# Editing a minibinder against a Pedobacter protein

The target is a 4'-phosphopantetheinyl transferase domain-containing protein from Pedobacter.

Target sequence: MNTTGKNLIIDLKWKNYHPEQSLSPEKTHVFSIRASSHFKNIRRSYSDYLSERELGKVSRLFNKKERERYIVSKYFLNTFLSELLHTYHLEPVLLRKRAETNQVKFSISHTEDQILIALGQAAVGIDLEFMNHAFDFESISIHSFSSDEMSYVQRQRNNAVYFYEIWTRKEALLKASGKRVIENMNQICSLPDVVTMPEGAYKLYSFKISRNYVASLALPPGAPLAFWKC

Starting binder sequence: MKSDEQKRKLFIAIFKRAYLKAYNSNNPEFIEKFKDLAETFKESAKKGKPIDKALKELIDLMDRVSDDEEVDRYKEALNE

Folding the sequences together gives this model.
């Protein structure tokens, strides 16, 4: 595979999400949410959208920024599940059971002020990272990246950017495949648009969220997609 | 049922993901807790000691920076 000059980043067409908009059940829907834009609007009512377990988690999160982001992410997850299933005013635990019964899958990733939520009936994984250029990513790369992926990162100026492209692709693949440990991920190359795993094939989409965030999405090839800004 | 070697490999894999997230939080106190845990792990591994306590501490640190679903995935991996 020729990795010289390869650009993994694609441009996506985002539409504005409006409440009560129909979400087609056959599509995988991806939502982009800026946490700080929404927390003030839900801060007095969020306990209605979180389970007791999730409320307990809020108390354990390290700082205010992480707590608010978690709260906003769960509020929106419940909102999107309710819209997809046309099921309203259901307790969060029961809503999640209803989603599971209807074979709805989701994947969430958030960092800094950004949240991504993907949901639909197909297997799906999504990963979002803030690109920190000061992070020492070499030790992760050595153990997690294939030789072709290492070449991709090393041939490119600004190695941190290309590290996060590969990292998010590999994390999205793990999430989509249901694997919990990546002991053998250095044997898998995520550079192709379609990657074959033992259980099946996944198509990868890599994209920017503003200048400083990169994300990747993995799901079976041919699964239809919609992208929303909240 | 995991061997000590399997547990060490699992620690390294989980630690790398959790440390990346903690580093991006830009919280020096939290980053130092991960560094201290890494040193404890290295010392225990060098001496051939069990790392079960280090694994529990790692999961507890992750719980403070990661979503429930992510923490649950790693807890399940430890119990397989």

Every structure and outcome described here is a computed prediction, and none has been measured in an experiment.

1. What does Lys16→Phe do in the binder's first helix? It is predicted to improve binding. The lysine lies against the target's Ile140 and His143, and the phenylalanine keeps these neighbours while also reaching Ser139. The binder's Ile12 and Ala13 gain contact with target His143 and Ile182, respectively. This partly nonpolar patch probably suits an uncharged side chain better than lysine. The edit is carried forward.

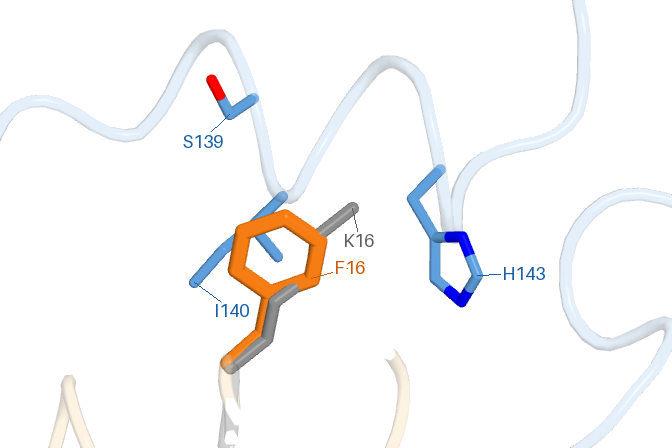
Lys16→Phe, with the old side chain in gray, the new one in orange and target Ser139, Ile140 and His143 in blue. Only one of the repeated predictions is pictured each time, with dashes for its possible hydrogen bonds; the description keeps to bonds found in a majority of the models.

2. How does Asp63→Leu fare in the binder's third helix? Predicted binding is reduced. The aspartate forms salt bridges with target Lys57 and Arg60, and its backbone hydrogen-bonds to Lys57. Leucine has a similar branched shape but no charge, and it only grazes Lys57. Losing the complement to this basic patch is the likely cost, so Asp63 stays.

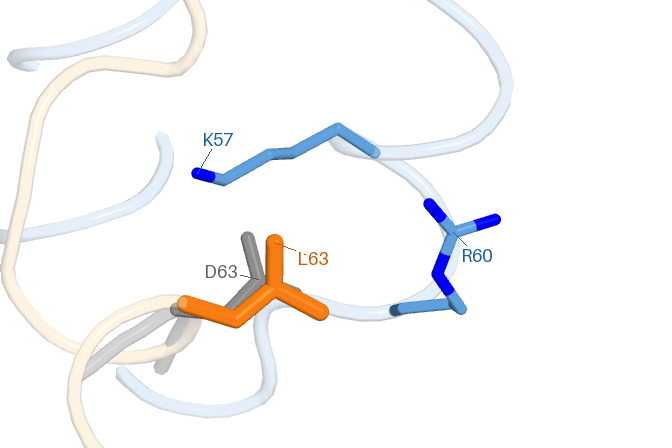
Asp63→Leu beside target Lys57 and Arg60.

3. What follows from Asn24→Ser, late in the binder's first helix? Predicted binding is improved, and this candidate becomes the best design so far. The asparagine hydrogen-bonds to target Asn132, whereas serine merely brushes Glu112 and Phe130, which does not explain the gain. The smaller side chain may let its neighbours settle: binder Tyr19 gains a hydrogen bond to the backbone of target Asp136, and binder Leu20 and Glu29 now meet target Phe163 and Phe62, respectively.

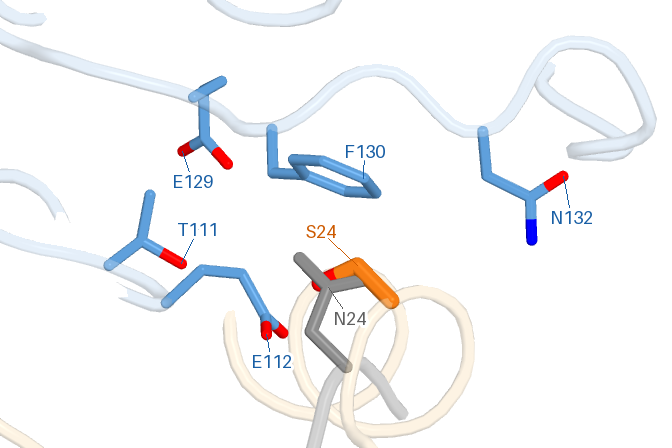
Asn24→Ser among target Glu112, Glu129, Phe130 and Asn132.

4. Suppose the binder's first helix takes Phe16→Asn and Tyr23→Trp together: what happens? Predicted binding is essentially unchanged, and neither edit is kept. Asn16 loses contact with target Ser139, but still touches Ile140 and hydrogen-bonds to His143. Trp23 stays against target Phe135 while giving up the tyrosine's hydrogen bond to the Ala134 backbone. Each edit may be harmless, or their effects may cancel.

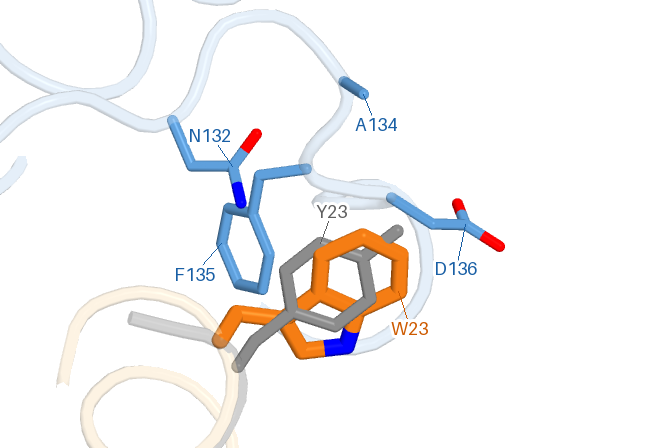
Tyr23→Trp with target Asn132, Ala134, Phe135 and Asp136.

5. What about Lys9→Gly in the binder's first helix, with Phe30→Tyr in its second? The pair is predicted to impair binding and is dropped. Glycine retains little of the lysine's contact with target Glu183, while tyrosine rests against target Phe62 as phenylalanine does. Glycine may loosen the helix, or the added hydroxyl may fit poorly, but this candidate cannot separate the two.

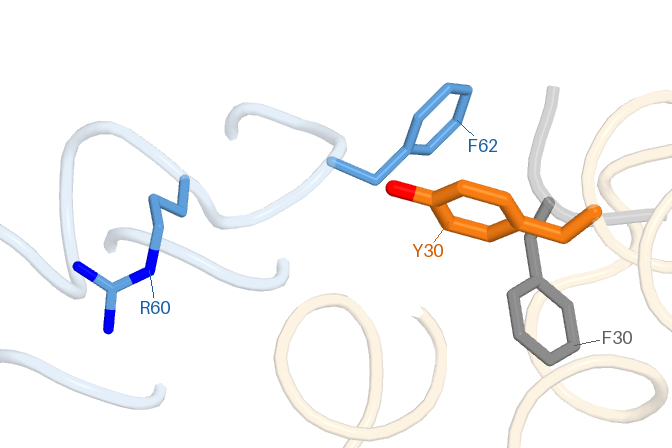
Phe30→Tyr near target Arg60 and Phe62.

6. Where does Tyr23→Met, on its own, leave the binder? Predicted binding is about the same, so Tyr23 remains. Methionine preserves the contact with target Phe135 and the hydrogen bond from the binder's backbone to Asn132, but loses the bond to Ala134. Binder Tyr19 also loses its bond to target Asp136. Covering Phe135 with nonpolar surface seems enough here, with or without a ring.

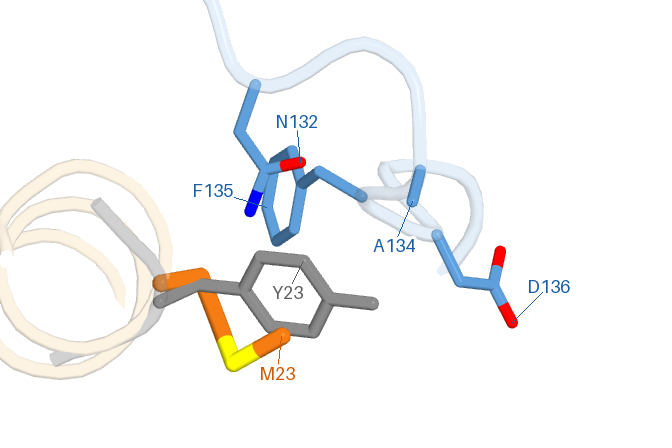
Tyr23→Met alongside target Asn132, Ala134, Phe135 and Asp136.

7. What comes of Asn27→Gln, in the loop after the binder's first helix? It is predicted to impair binding and is set aside. Either amide lies against target Phe62, but with glutamine the binder's Glu29 and Leu61 lose touch with that ring. The extra methylene may disturb the way the binder closes around it.

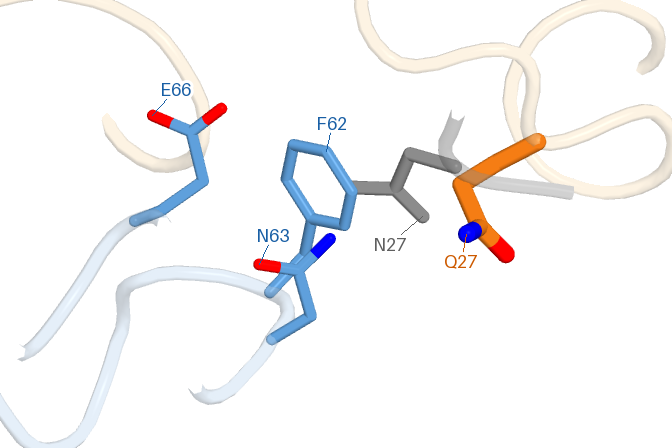
Asn27→Gln with target Phe62, Asn63 and Glu66.

8. How does the binder respond to Arg73→Trp in its fourth helix? Predicted binding is sharply reduced, and the edit is discarded. Arginine forms a salt bridge with target Glu171 and lies along Lys175. Tryptophan gives these up to lean on Arg180, and farther away, binder Glu29 and Leu61 part from target Phe62. Beyond removing a charge, the bulky, rigid ring may shift how the binder sits.

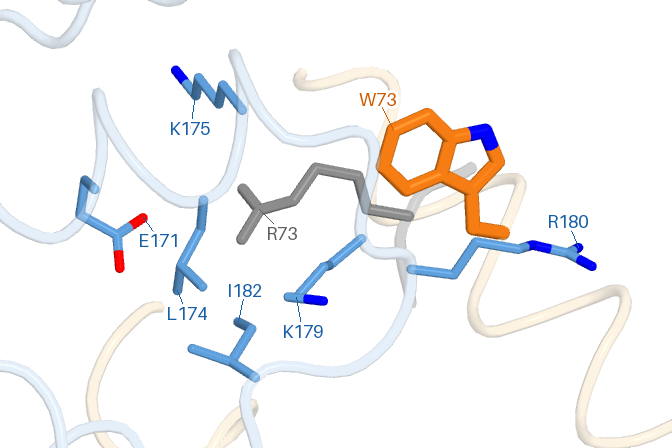
Arg73→Trp among target Glu171, Leu174, Lys175 and Arg180.

9. What if Asn27→Thr in the binder's loop is paired with Asp72→Leu in its fourth helix? Predicted binding is roughly unchanged. Threonine keeps the contact with target Phe62 and adds a hydrogen bond to Asn63. Leucine forfeits the aspartate's salt bridge with target Arg53 and finds no lasting partner. A gain may be offsetting a loss, though neither is isolated, and the pair is not adopted.

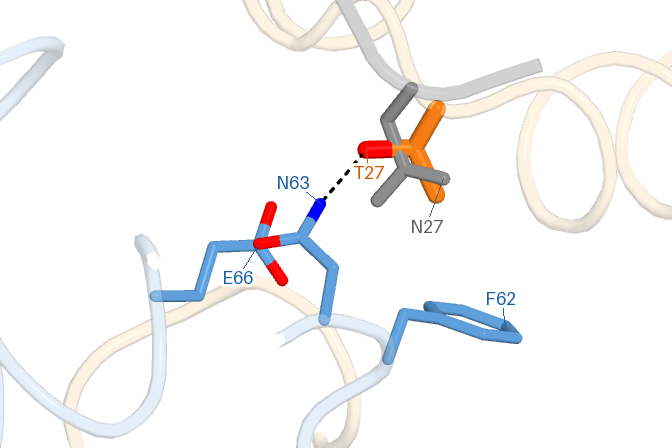
Asn27→Thr next to target Phe62, Asn63 and Glu66.

10. What is the effect of Leu20→Arg in the binder's first helix? It is predicted to impair binding severely. Leucine sits among the target's aromatic Phe135, Phe163 and Trp167. Of these, arginine keeps only Phe135, instead forming a salt bridge with Glu129 and a hydrogen bond to the Phe130 backbone. The new polar bonds apparently cannot repay the loss of hydrophobic packing, and the edit is dropped.

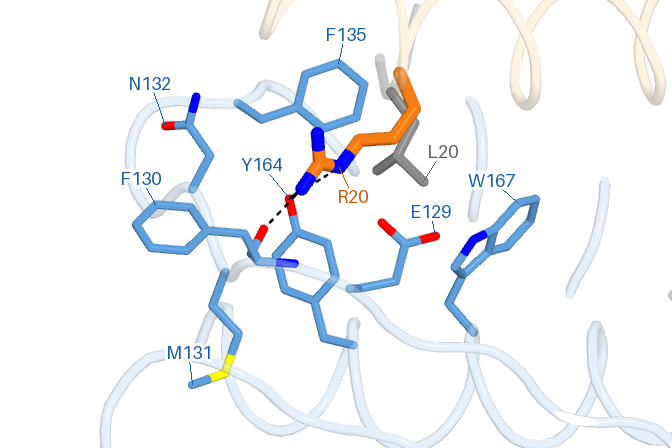
Leu20→Arg with target Glu129, Phe130, Phe135 and Trp167.

11. Back in the binder's fourth helix, what does Arg73→Leu do? Predicted binding holds about level, and arginine is retained. The salt bridge to target Glu171 disappears, but leucine nestles against Leu174 and Arg180, and its backbone hydrogen-bonds to Arg180. The salt bridge therefore looks replaceable, which suggests that tryptophan's penalty owes more to size or shape than to lost charge.

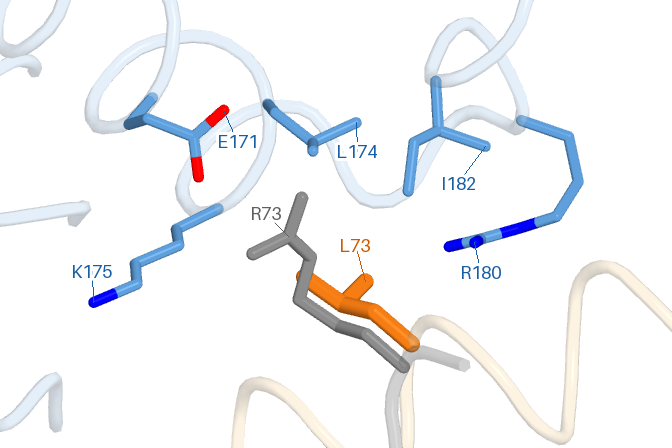
Arg73→Leu beside target Glu171, Leu174, Lys175 and Arg180.

12. How does Arg64→Tyr play out in the binder's third helix? Predicted binding is reduced, so Arg64 stays. The arginine touches target Arg60 and Phe62, hydrogen-bonds to the Arg60 backbone and shares a main-chain hydrogen bond with Phe62. Tyrosine only rests against Arg60, and binder Asn27 and Glu29 lose Phe62 as well. A looser hold on this target loop is a plausible cause.

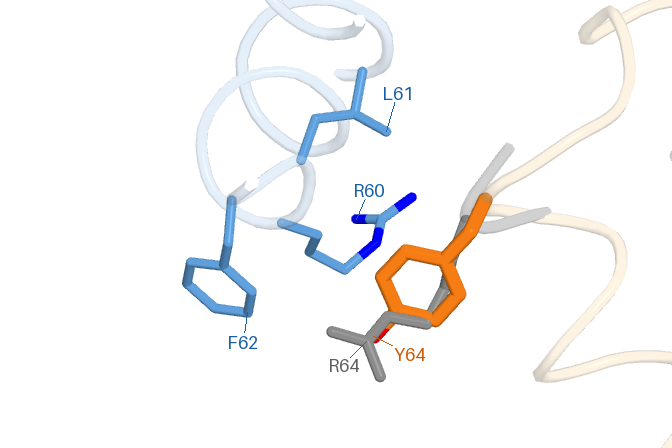
Arg64→Tyr with target Arg60, Leu61 and Phe62.

13. What happens with an aromatic ring one position earlier in the binder, Asp63→Tyr? This edit is predicted to impair binding and is not kept. The backbone hydrogen bond to target Lys57 survives, but the salt bridges to Lys57 and Arg60 do not. Aromatic rings can interact well with positive groups, yet here a ring seems a poor substitute for a carboxylate.

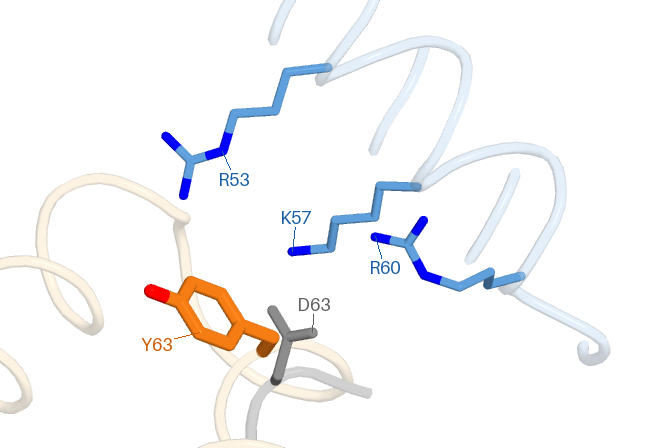
Asp63→Tyr near target Arg53, Lys57 and Arg60.

14. And what of Asp63→Asn at the same binder position? Predicted binding is again reduced, and aspartate remains. Asparagine is nearly the same size and shape and keeps the backbone hydrogen bond to target Lys57, but it cannot form salt bridges with Lys57 and Arg60. Taken with the leucine and tyrosine candidates, this points strongly to the negative charge as what matters.

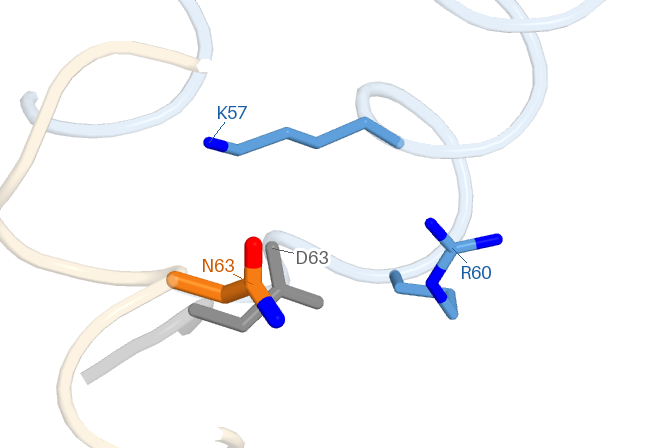
Asp63→Asn alongside target Lys57 and Arg60.

15. What results from Gln6→Arg in the binder's first helix together with Arg73→Tyr in its fourth? The combination is predicted to impair binding and is set aside. Arg6 turns a glancing contact with target Glu183 into a salt bridge. Tyr73 leaves target Glu171 and Lys175 for Lys179. A poorly fitting ring would echo the tryptophan result, although the loss cannot be assigned to either edit alone.

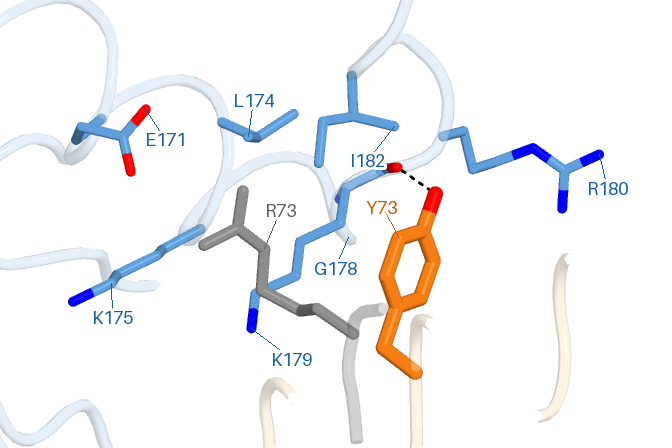
Arg73→Tyr among target Glu171, Lys175, Lys179 and Arg180.

16. How do Leu20→Val in the binder's first helix and Asp67→Pro in the loop before its fourth fare together? Predicted binding is improved, and this candidate becomes the best design so far. Valine keeps leucine's contacts with target Phe135, Phe163 and Trp167, while binder Tyr19 gains contact with target Ile140. Proline gives up the aspartate's salt bridge to target Lys74 and hydrogen bond to His110, and lies against Ile108 and His110. Valine may fit more snugly, or proline may stiffen the loop, but neither is tested separately.

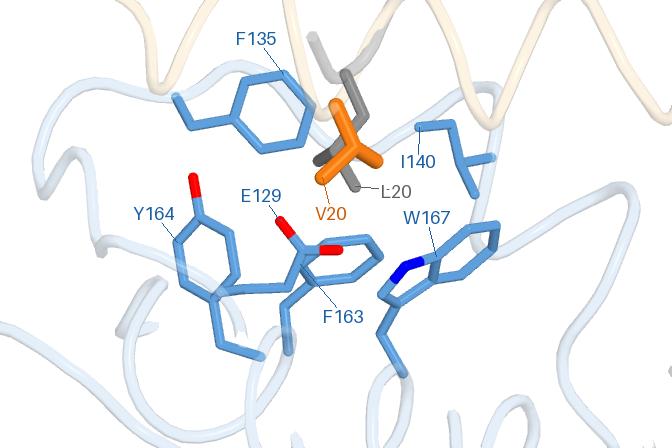
Leu20→Val with target Phe135, Ile140, Phe163 and Trp167.

17. What does Ser66→Phe change in that same binder loop? Predicted binding is essentially unchanged, and serine stays. With either residue, the link to target Lys57 is a hydrogen bond from the binder's backbone. The ring finds no target partner of its own, which probably explains why it adds nothing.

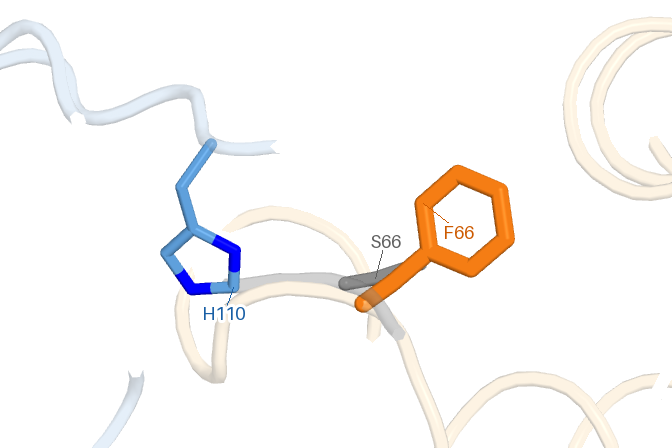
Ser66→Phe near target His110.

The best design overall is candidate 16, which carries Lys16→Phe, Leu20→Val, Asn24→Ser and Asp67→Pro. Its predicted binding is greatly improved over the start, and its interface is modelled with confidence.

Final binder sequence: MKSDEQKRKLFIAIFFRAYVKAYSSNNPEFIEKFKDLAETFKESAKKGKPIDKALKELIDLMDRVSPDEEVDRYKEALNE

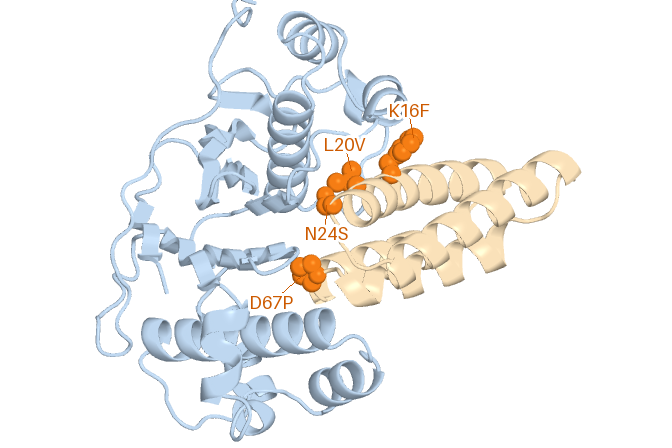
The final complex, with the target in pale blue, the binder in pale orange and the side chains that differ from the start as orange spheres.

What, then, does this target want from a binder? Along the binder's first helix, the predictions favor mostly uncharged side chains at the positions tested. Position 20 should be aliphatic, valine or leucine, to sit among target Phe135, Phe163 and Trp167. Phenylalanine at 16 suits target Ile140 and His143 better than lysine does, tyrosine or methionine at 23 covers Phe135, and serine is preferred to asparagine at 24. Binder Arg17, never edited, pairs with target Glu171.

Toward the binder's other end, the predictions favor aspartate at 63, facing target Lys57 and Arg60, and arginine over tyrosine at 64. Proline at 67, against target Ile108 and His110, is favored in company with Val20, and position 73 accepts arginine or leucine. The changes to avoid are arginine at 20, a neutral residue at 63, tryptophan and perhaps other aromatic rings at 73, and the longer glutamine at 27, beside target Phe62.